Mutating a minibinder against a thiopeptide-type bacteriocin biosynthesis protein

The target is a thiopeptide-type bacteriocin biosynthesis domain-containing protein from Actinomycetes, possibly a single domain of it.

Target sequence: MPDDQLSHRTNRAQPKRPADGTAKTALHDIDNSVAAVLAGVPLNHAAARGGLPPADLAHAVQTYRTAGRAALHARITGRSWLQTNIQFTAWDTAERIAATHLAPHLNALNEENLVTAWWFIRKAPCWRMRILPTPAAVIDVKTSFGTVLDRLLAEGAIERWSEAIYEPESAAFGGASAIEFAHNLFHADSRSILDQVLRSTTPGQSALGRRELSILLCSALLHGARQDWYEQGDIWHRITHLRPLAADIPLHRLREMACHLRVLMTAQTPTTNVLFAPDQPLAAIVPWITAFDHAGRALAESADQGCLERGLRDVLAHHMIFHWNRLGLSARTQSILARAARDTVLDQPYPTPDASAADGG

Starting binder sequence: SEEEYRELEREIEELEREVRNEQDRDVLEFLRVFLRRFGRENPEARRLLREVLDRLRRAGGEGYQREFLSSPAGWRILAFDWED

Predicted starting complex, target first:
Amino acid sequence: MPDDQLSHRTNRAQPKRPADGTAKTALHDIDNSVAAVLAGVPLNHAAARGGLPPADLAHAVQTYRTAGRAALHARITGRSWLQTNIQFTAWDTAERIAATHLAPHLNALNEENLVTAWWFIRKAPCWRMRILPTPAAVIDVKTSFGTVLDRLLAEGAIERWSEAIYEPESAAFGGASAIEFAHNLFHADSRSILDQVLRSTTPGQSALGRRELSILLCSALLHGARQDWYEQGDIWHRITHLRPLAADIPLHRLREMACHLRVLMTAQTPTTNVLFAPDQPLAAIVPWITAFDHAGRALAESADQGCLERGLRDVLAHHMIFHWNRLGLSARTQSILARAARDTVLDQPYPTPDASAADGG
Amino acid sequence: SEEEYRELEREIEELEREVRNEQDRDVLEFLRVFLRRFGRENPEARRLLREVLDRLRRAGGEGYQREFLSSPAGWRILAFDWED
């Protein structure tokens, strides 16, 4: 598979080129062939005219489109994201290395006002690290992060790394203004996930379960978005279509999970809730919960103003899946959580007002 | 032990008679499911459950969800080795 990244520099050695003129002609032919495809010439015809394998031209066209869209997004928003693809030596060590060596570096740059935001996604075999430097700090941030990665490479903690272009998924997250709400949430979520990894390895610290935390966080998102109990059920239902349940899951296990999730889904998260007091187990995750609640509120307000370019419940569902993917939850686990949560809402009534602490809206 | 299992079962039943709202009742139902699944063969499960139940008893018939979610043992039970 050809390298589909528009990196100007990588750790890979560049191939030796043929004599003068031949390299310039081949590059000119690729550019012309890409332009022809963009103008509507069928891919196979443009490839034949340029003397290119169709797969190579398809890759070049995609590279060109991604770079162009990323450049336009950066110009319009004033935000130029850096992306680094990192292949860790072993997939199961990636979290510890990221939490121990990458997050502290990026958090220090954020505290120095050199980085506005950073976040990651897991796309096997790599993590994709996305960093928004302040405009004056772009070169310094690239250099210092690259130095950290080169050290990890020399130590054998990562197998390789490269620069790539990030094209924000604005449509999926609800449009041009909504992608900025998403970026704020991704930053808070990424920082909090890696902080939690470190807390879980510290002696004497209680480890909070990822599945359970994700339900509290998703519930905060939905509460912030003013979704009542049955609206939340509709969102869980939408997720079950994107994460279909495996046929081998026994029904009694789903009922047990639904009982488990009901305790979490009915937990109240008001601003002054005693569950989040400084001496409580959840005190450390207050910024995390708050970020999800704030993002939900921002999305609902955008929808109210007619500014959200995708249905609110679809955007909320997409955020919940994106969060679960960032956490590293398997598709199987996601399918169980979604189905159990939906069944909790649709199969059991919302607690009555005389006994209820649930906030439906 | 079987004796300890039955003692925990009785304690849950006593709390169920005192409970005043659906959220607190949902907690006790979850704890009963947890006891049934892990309580006979897992001493750690019994230890965690006893710690939680002692805390709920001190709460006096209300606030069980709050006390459960405020308890490190409560979070250990929530995260206990449940299958995917």

Every structure and every effect on binding described here is a computational prediction, not a measurement.

If Leu69Pro were the only change to the starting binder, would binding stay the same?

Result: No, predicted binding falls sharply, and the starting design remains the current lead. Binder Leu69, in helix 4, rests against target Leu275, whereas the proline variant cannot be placed reliably on the target. Proline lacks the backbone hydrogen that a helix needs, so it may distort this segment.

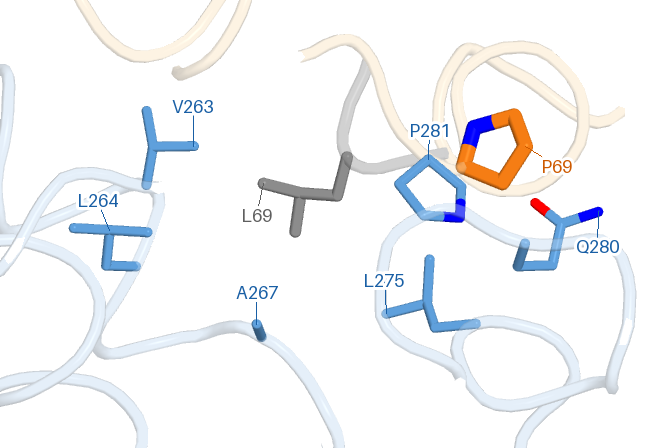
Leu69Pro laid onto the earlier pose, with the old side chain gray, the new one orange, and target residues including Val263 and Leu275 blue. Dashes in these pictures mark polar contacts in a single prediction; the discussion ignores those that don't recur across predictions.

Consider Asp26Glu. Does it raise, lower or preserve binding?

Result: It greatly lowers predicted binding. Either acid at this helix 2 position forms a salt bridge with target Arg262. However, binder Glu29 loses target Cys259, and binder Asp84 loses its links to target Arg211 and Thr333. The longer side chain may keep its partner only by shifting the binder.

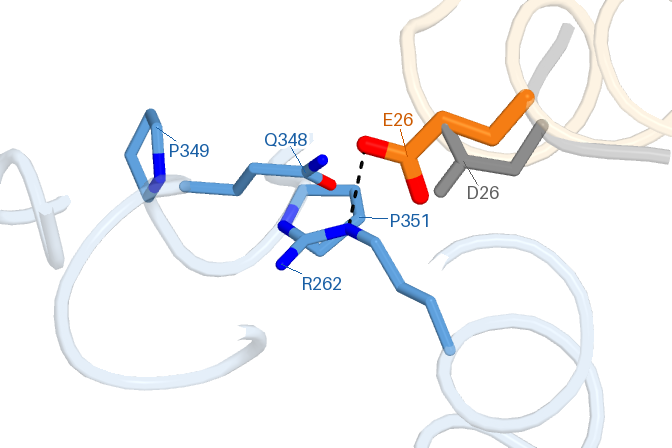
Asp26Glu with target Arg262, Gln348 and Pro351.

What is the consequence of Asn21Glu for binding?

Result: Essentially unaltered binding is predicted, and the mutation is not kept. Neither residue at this loop position holds a lasting contact with the target. Binder Gln23 loses target Pro351 and binder Asp84 its hydrogen bond to target Thr333, apparently at little cost.

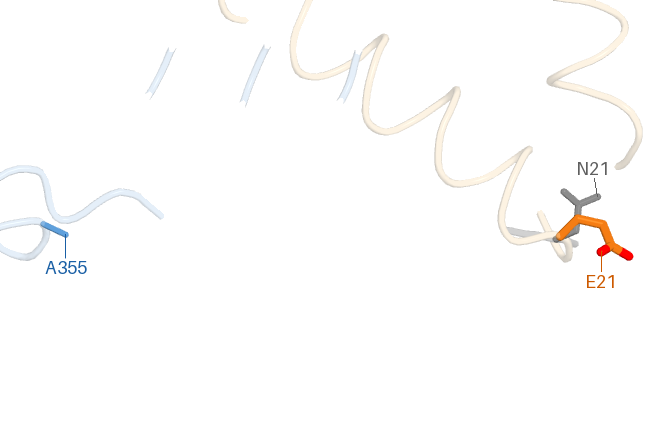
Asn21Glu with target Ala355.

If Ile77Ser were the only difference from the current lead, would binding remain the same?

Result: No, it is predicted to increase, and this variant becomes the current lead. Neither side chain, in helix 5, steadily engages the target. Neighboring binder Leu78 now lies against target His260, while binder Gln23 and Phe30 lose target Pro351 and Val263, respectively. These shifts do not clearly explain the gain.

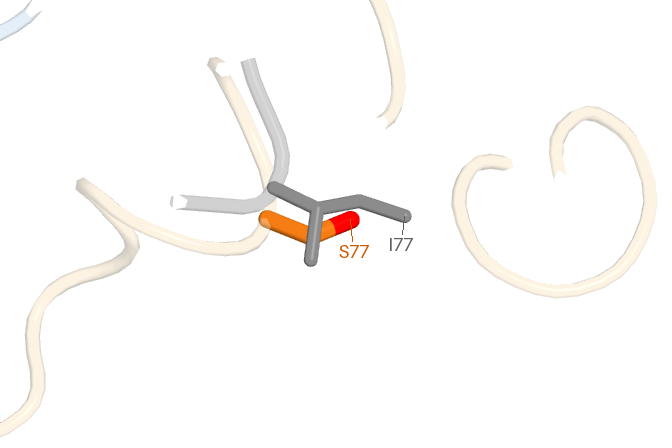
Ile77Ser, with no target residue near enough to draw.

Take Asp26Thr together with Phe30Trp. Does the pair raise, lower or preserve binding?

Result: It lowers modelled binding and is dropped. In helix 2, binder Thr26 still touches target Arg262 and adds Val263. Binder Trp30 keeps target His260 but trades Cys259 for Val263, which binder Val27 no longer reaches. Lost negative charge or crowding by the larger ring could be responsible.

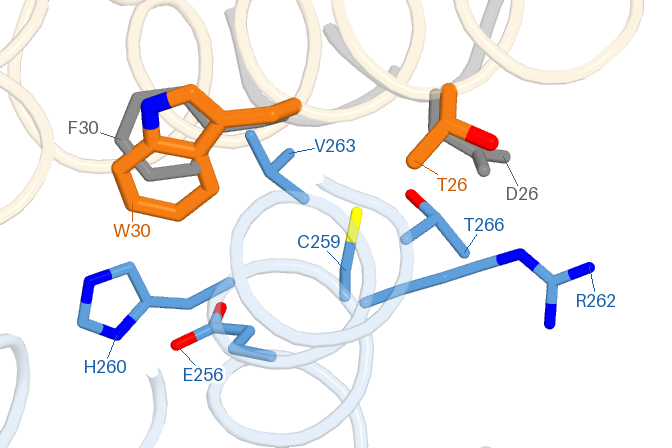
Asp26Thr and Phe30Trp with target Cys259, His260, Arg262 and Val263.

What does combining Gln23Arg and Arg32Gln mean for binding?

Result: Enhanced binding is predicted, and both helix 2 mutations enter the current lead. Binder Gln23 only grazes target Thr266, but Arg23 hydrogen-bonds to that residue's backbone and to target Tyr350, and lies against target Pro351. Binder position 32 has no lasting contact either way. Arginine's reach and hydrogen-bond donors are a plausible explanation, though neither mutation is tested alone.

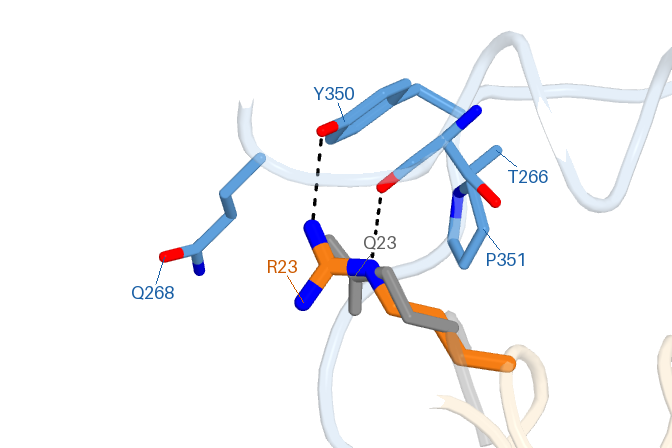
Gln23Arg with target Thr266, Tyr350 and Pro351.

With Trp82Leu as the sole change, would binding hold steady?

Result: No, computed binding drops steeply, so tryptophan stays. Binder Trp82, in helix 5, lies against target Glu256 and His260, while leucine merely brushes target Arg211 and Glu212. Binder Trp75 also loses target Pro281. Leucine probably cannot replace the broad surface of the indole ring.

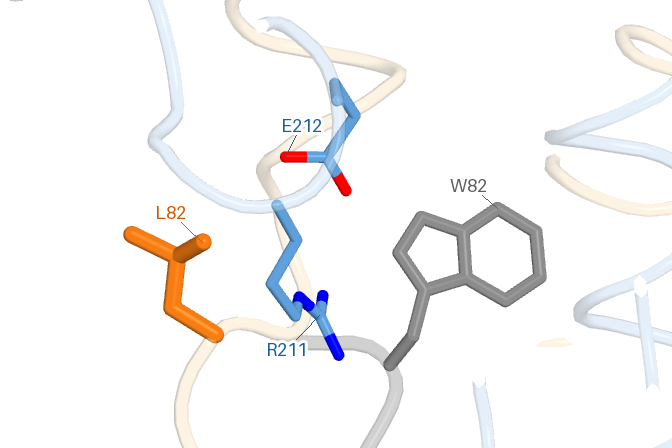
Trp82Leu with target Arg211 and Glu212, the old binder laid onto the new pose.

Consider Glu16Arg with Arg66Glu. Do these charge reversals raise, lower or preserve binding?

Result: They roughly preserve predicted binding, and the current lead stands. Binder position 16, in helix 1, stays clear of the target, and position 66, in helix 4, touches target Val274 with either charge. A new salt bridge from binder Glu22 to target Arg262 brings no evident benefit.

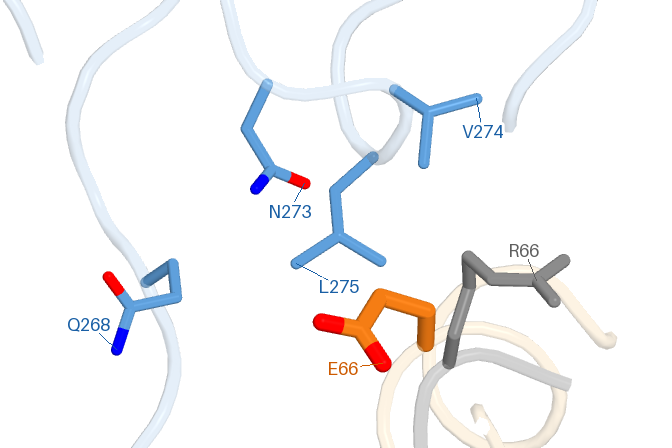
Arg66Glu with target Asn273, Val274 and Leu275.

What happens to binding when Glu16Arg and Arg66Glu are combined with Leu78Met and Asp81Leu?

Result: Predicted binding is enhanced, and all four join the current lead. In helix 5, binder Asp81 has no stable partner, but Leu81 settles against target Met257 and His260 and hydrogen-bonds through its backbone to target Arg253. Binder Met78 still touches target His260, losing a backbone hydrogen bond there but adding target Leu264. Binder Glu66 adds target Leu275, while Arg16 remains uninvolved. Since the charge reversals alone are neutral, the gain probably comes from better hydrophobic packing at position 78, 81 or both.

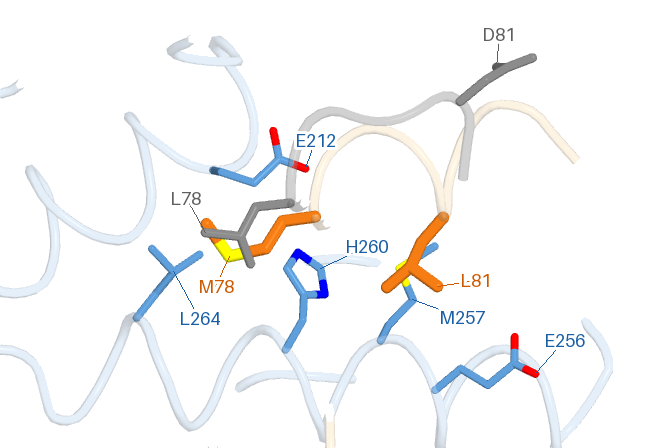
Leu78Met and Asp81Leu with target Met257, His260 and Leu264.

If Arg23Leu and Leu81Gln were the only differences from the current lead, would binding remain the same?

Result: No, it is expected to decrease, and neither is kept. Binder Leu23 still touches target Thr266 and Pro351 but cannot supply arginine's hydrogen bond. Polar Gln81 only skims target Arg253, Glu256, Met257 and His260, giving up leucine's packing and backbone hydrogen bond. Either mutation could account for the decline.

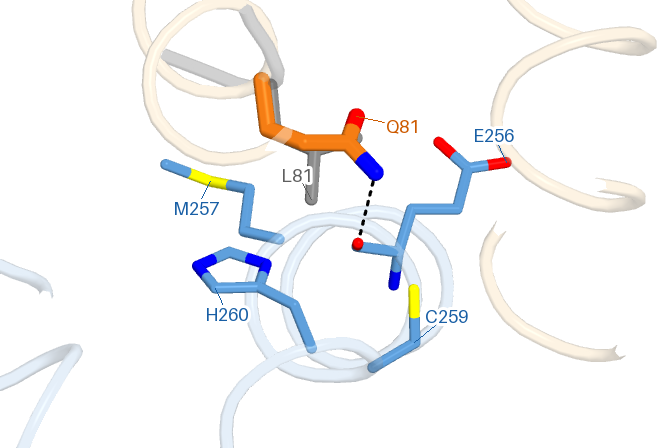
Leu81Gln with target Glu256, Met257 and His260.

Consider Arg23Ser, Asp26His, Leu69Ile and Ala79Ser together. Is binding raised, lowered or preserved?

Result: Predicted binding is much lower, and the variant is discarded. Binder Ser23 loses the hydrogen bond to target Thr266 and the contact with Pro351. Binder His26 touches target Arg262 without a salt bridge, and binder Ile69 keeps target Val263 but not Leu275. Position 79, in helix 5, makes only glancing contacts either way. The losses may add up, but no single mutation can be blamed.

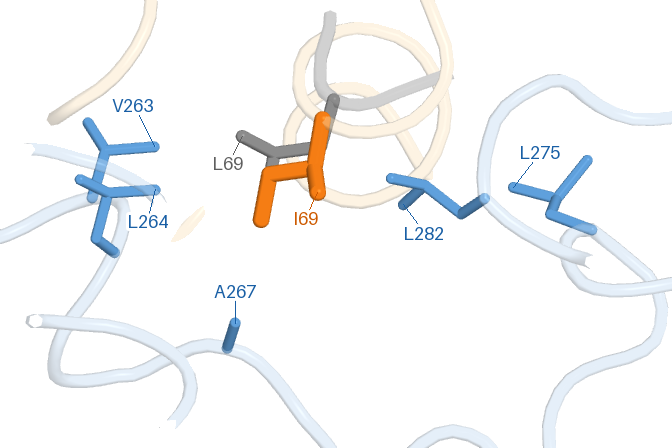
Leu69Ile with target Val263, Leu264 and Leu275.

What is the binding consequence of Val33Asn plus Trp75Met?

Result: Reduced binding is predicted, so the current lead stands. Binder Trp75, in helix 5, nestles among target Ala207, Leu208, Glu212, Leu213, Leu216, Leu264 and Leu282. Methionine keeps only Ala207, Leu208 and Leu282 of these, adding target Pro281. In helix 2, Asn33 gives up valine's contact with target Glu256. An underfilled hydrophobic pocket is a likely cause, though Val33Asn may contribute.

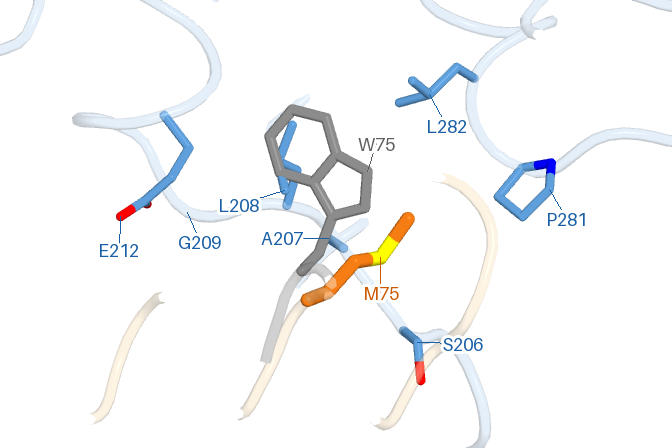
Trp75Met with target Ala207, Leu208, Pro281 and Leu282.

Would binding remain the same with Asn21Ser alone?

Result: Yes, predicted binding is about the same, and asparagine stays. Serine makes only a faint contact with target Ala355, suggesting that this binder loop position contributes little.

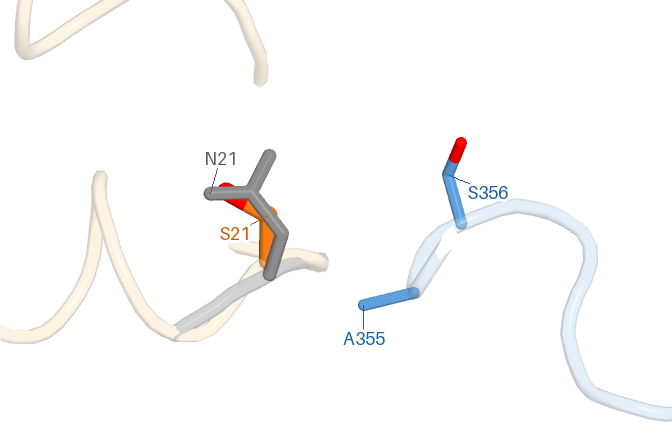
Asn21Ser with target Ala355 and Ser356.

Take Phe68Trp. Does it raise, lower or preserve binding?

Result: It lowers computed binding and is not adopted. The larger ring, in helix 4, keeps target Val263 and adds His260. However, binder Gln65 loses its hydrogen bond to target Thr266, and binder Asp26 and Glu29 lose their packing against target Arg262 and Cys259, respectively. The extra bulk seems to disturb nearby contacts.

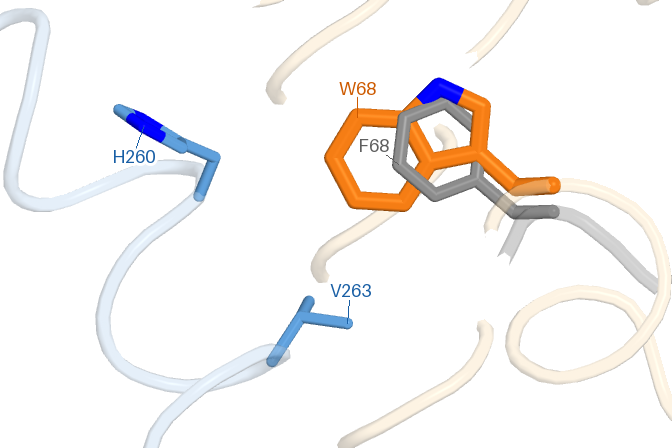
Phe68Trp with target His260 and Val263.

How does Arg20Asp affect binding?

Result: Modelled binding is about unchanged, and the mutation is left out. Binder Arg20, in a loop, has no regular target partner. Aspartate hydrogen-bonds to target Ser356 but sits near the like charge of target Asp354, and these effects may cancel.

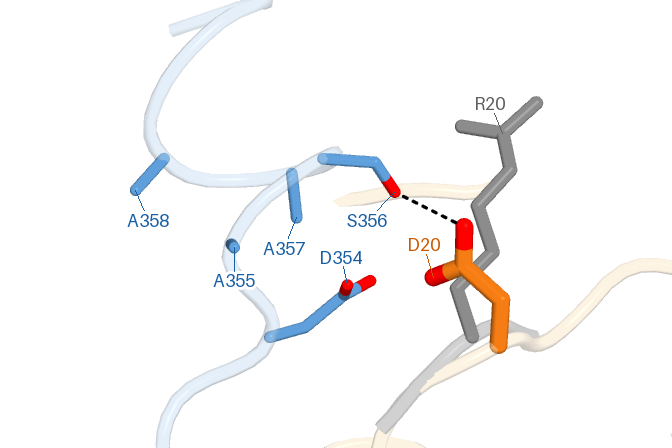
Arg20Asp with target Asp354, Ala355 and Ser356.

If Asn21Gln were the only change, would binding stay the same?

Result: Yes, the prediction hardly moves, and the current lead is retained. Binder Gln21 reaches target Pro353, which asparagine does not. Elsewhere, binder Gln65 gains target Ala267 and binder Glu66 loses target Leu275, with no apparent net advantage.

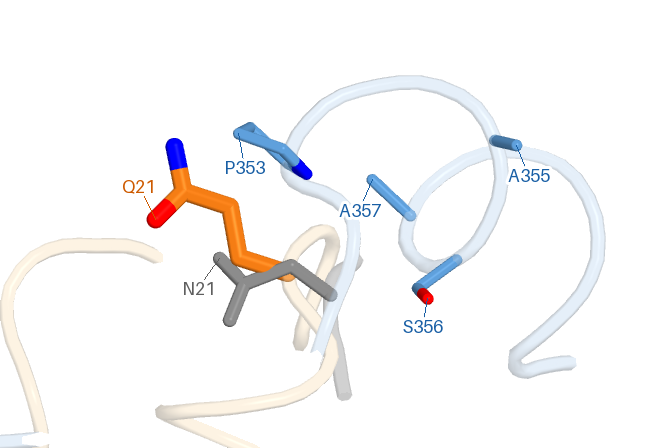
Asn21Gln with target Pro353, Ala355 and Ser356.

The best design overall carries Glu16Arg, Gln23Arg, Arg32Gln, Arg66Glu, Ile77Ser, Leu78Met and Asp81Leu. It is predicted to bind far better than the starting design, through a confidently modelled interface.

Final binder sequence: SEEEYRELEREIEELRREVRNERDRDVLEFLQVFLRRFGRENPEARRLLREVLDRLRRAGGEGYQEEFLSSPAGWRSMAFLWED

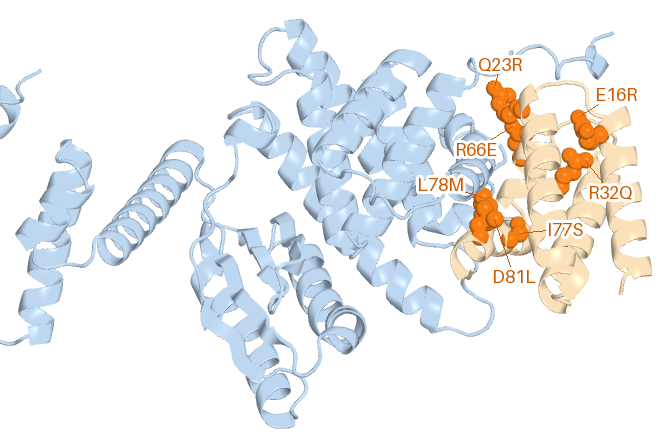
The final complex, with the target pale blue, the binder pale orange, and side chains that differ from the start as orange spheres.

What does this target want from a binder? The predictions favor large hydrophobic side chains along helix 5. Binder Trp75 fills the target's leucine-rich pocket, while Met78 and Leu81 cover target Met257, His260 and Leu264. In the final model, binder Trp82 lies against target Arg211, Met257, Thr333, Ile336 and Leu337 and hydrogen-bonds to Glu212. At binder position 77, serine is favored over isoleucine for reasons that remain unclear.

In helix 4, the predictions favor Phe68 and Leu69 against target Val263, with the leucine also reaching target Leu275. In helix 2, they favor the short acid Asp26 beside target Arg262 and, judging only from combined mutations, a long hydrogen-bond donor such as Arg23 for the backbone of target Thr266.

They disfavor proline at binder position 69, larger side chains at 26 or 68, and replacing the tryptophan at 82 or, probably, 75 with something smaller. The mutations tried at loop positions 20 and 21, and the paired charge reversals at 16 and 66, make little predicted difference even when they add contacts.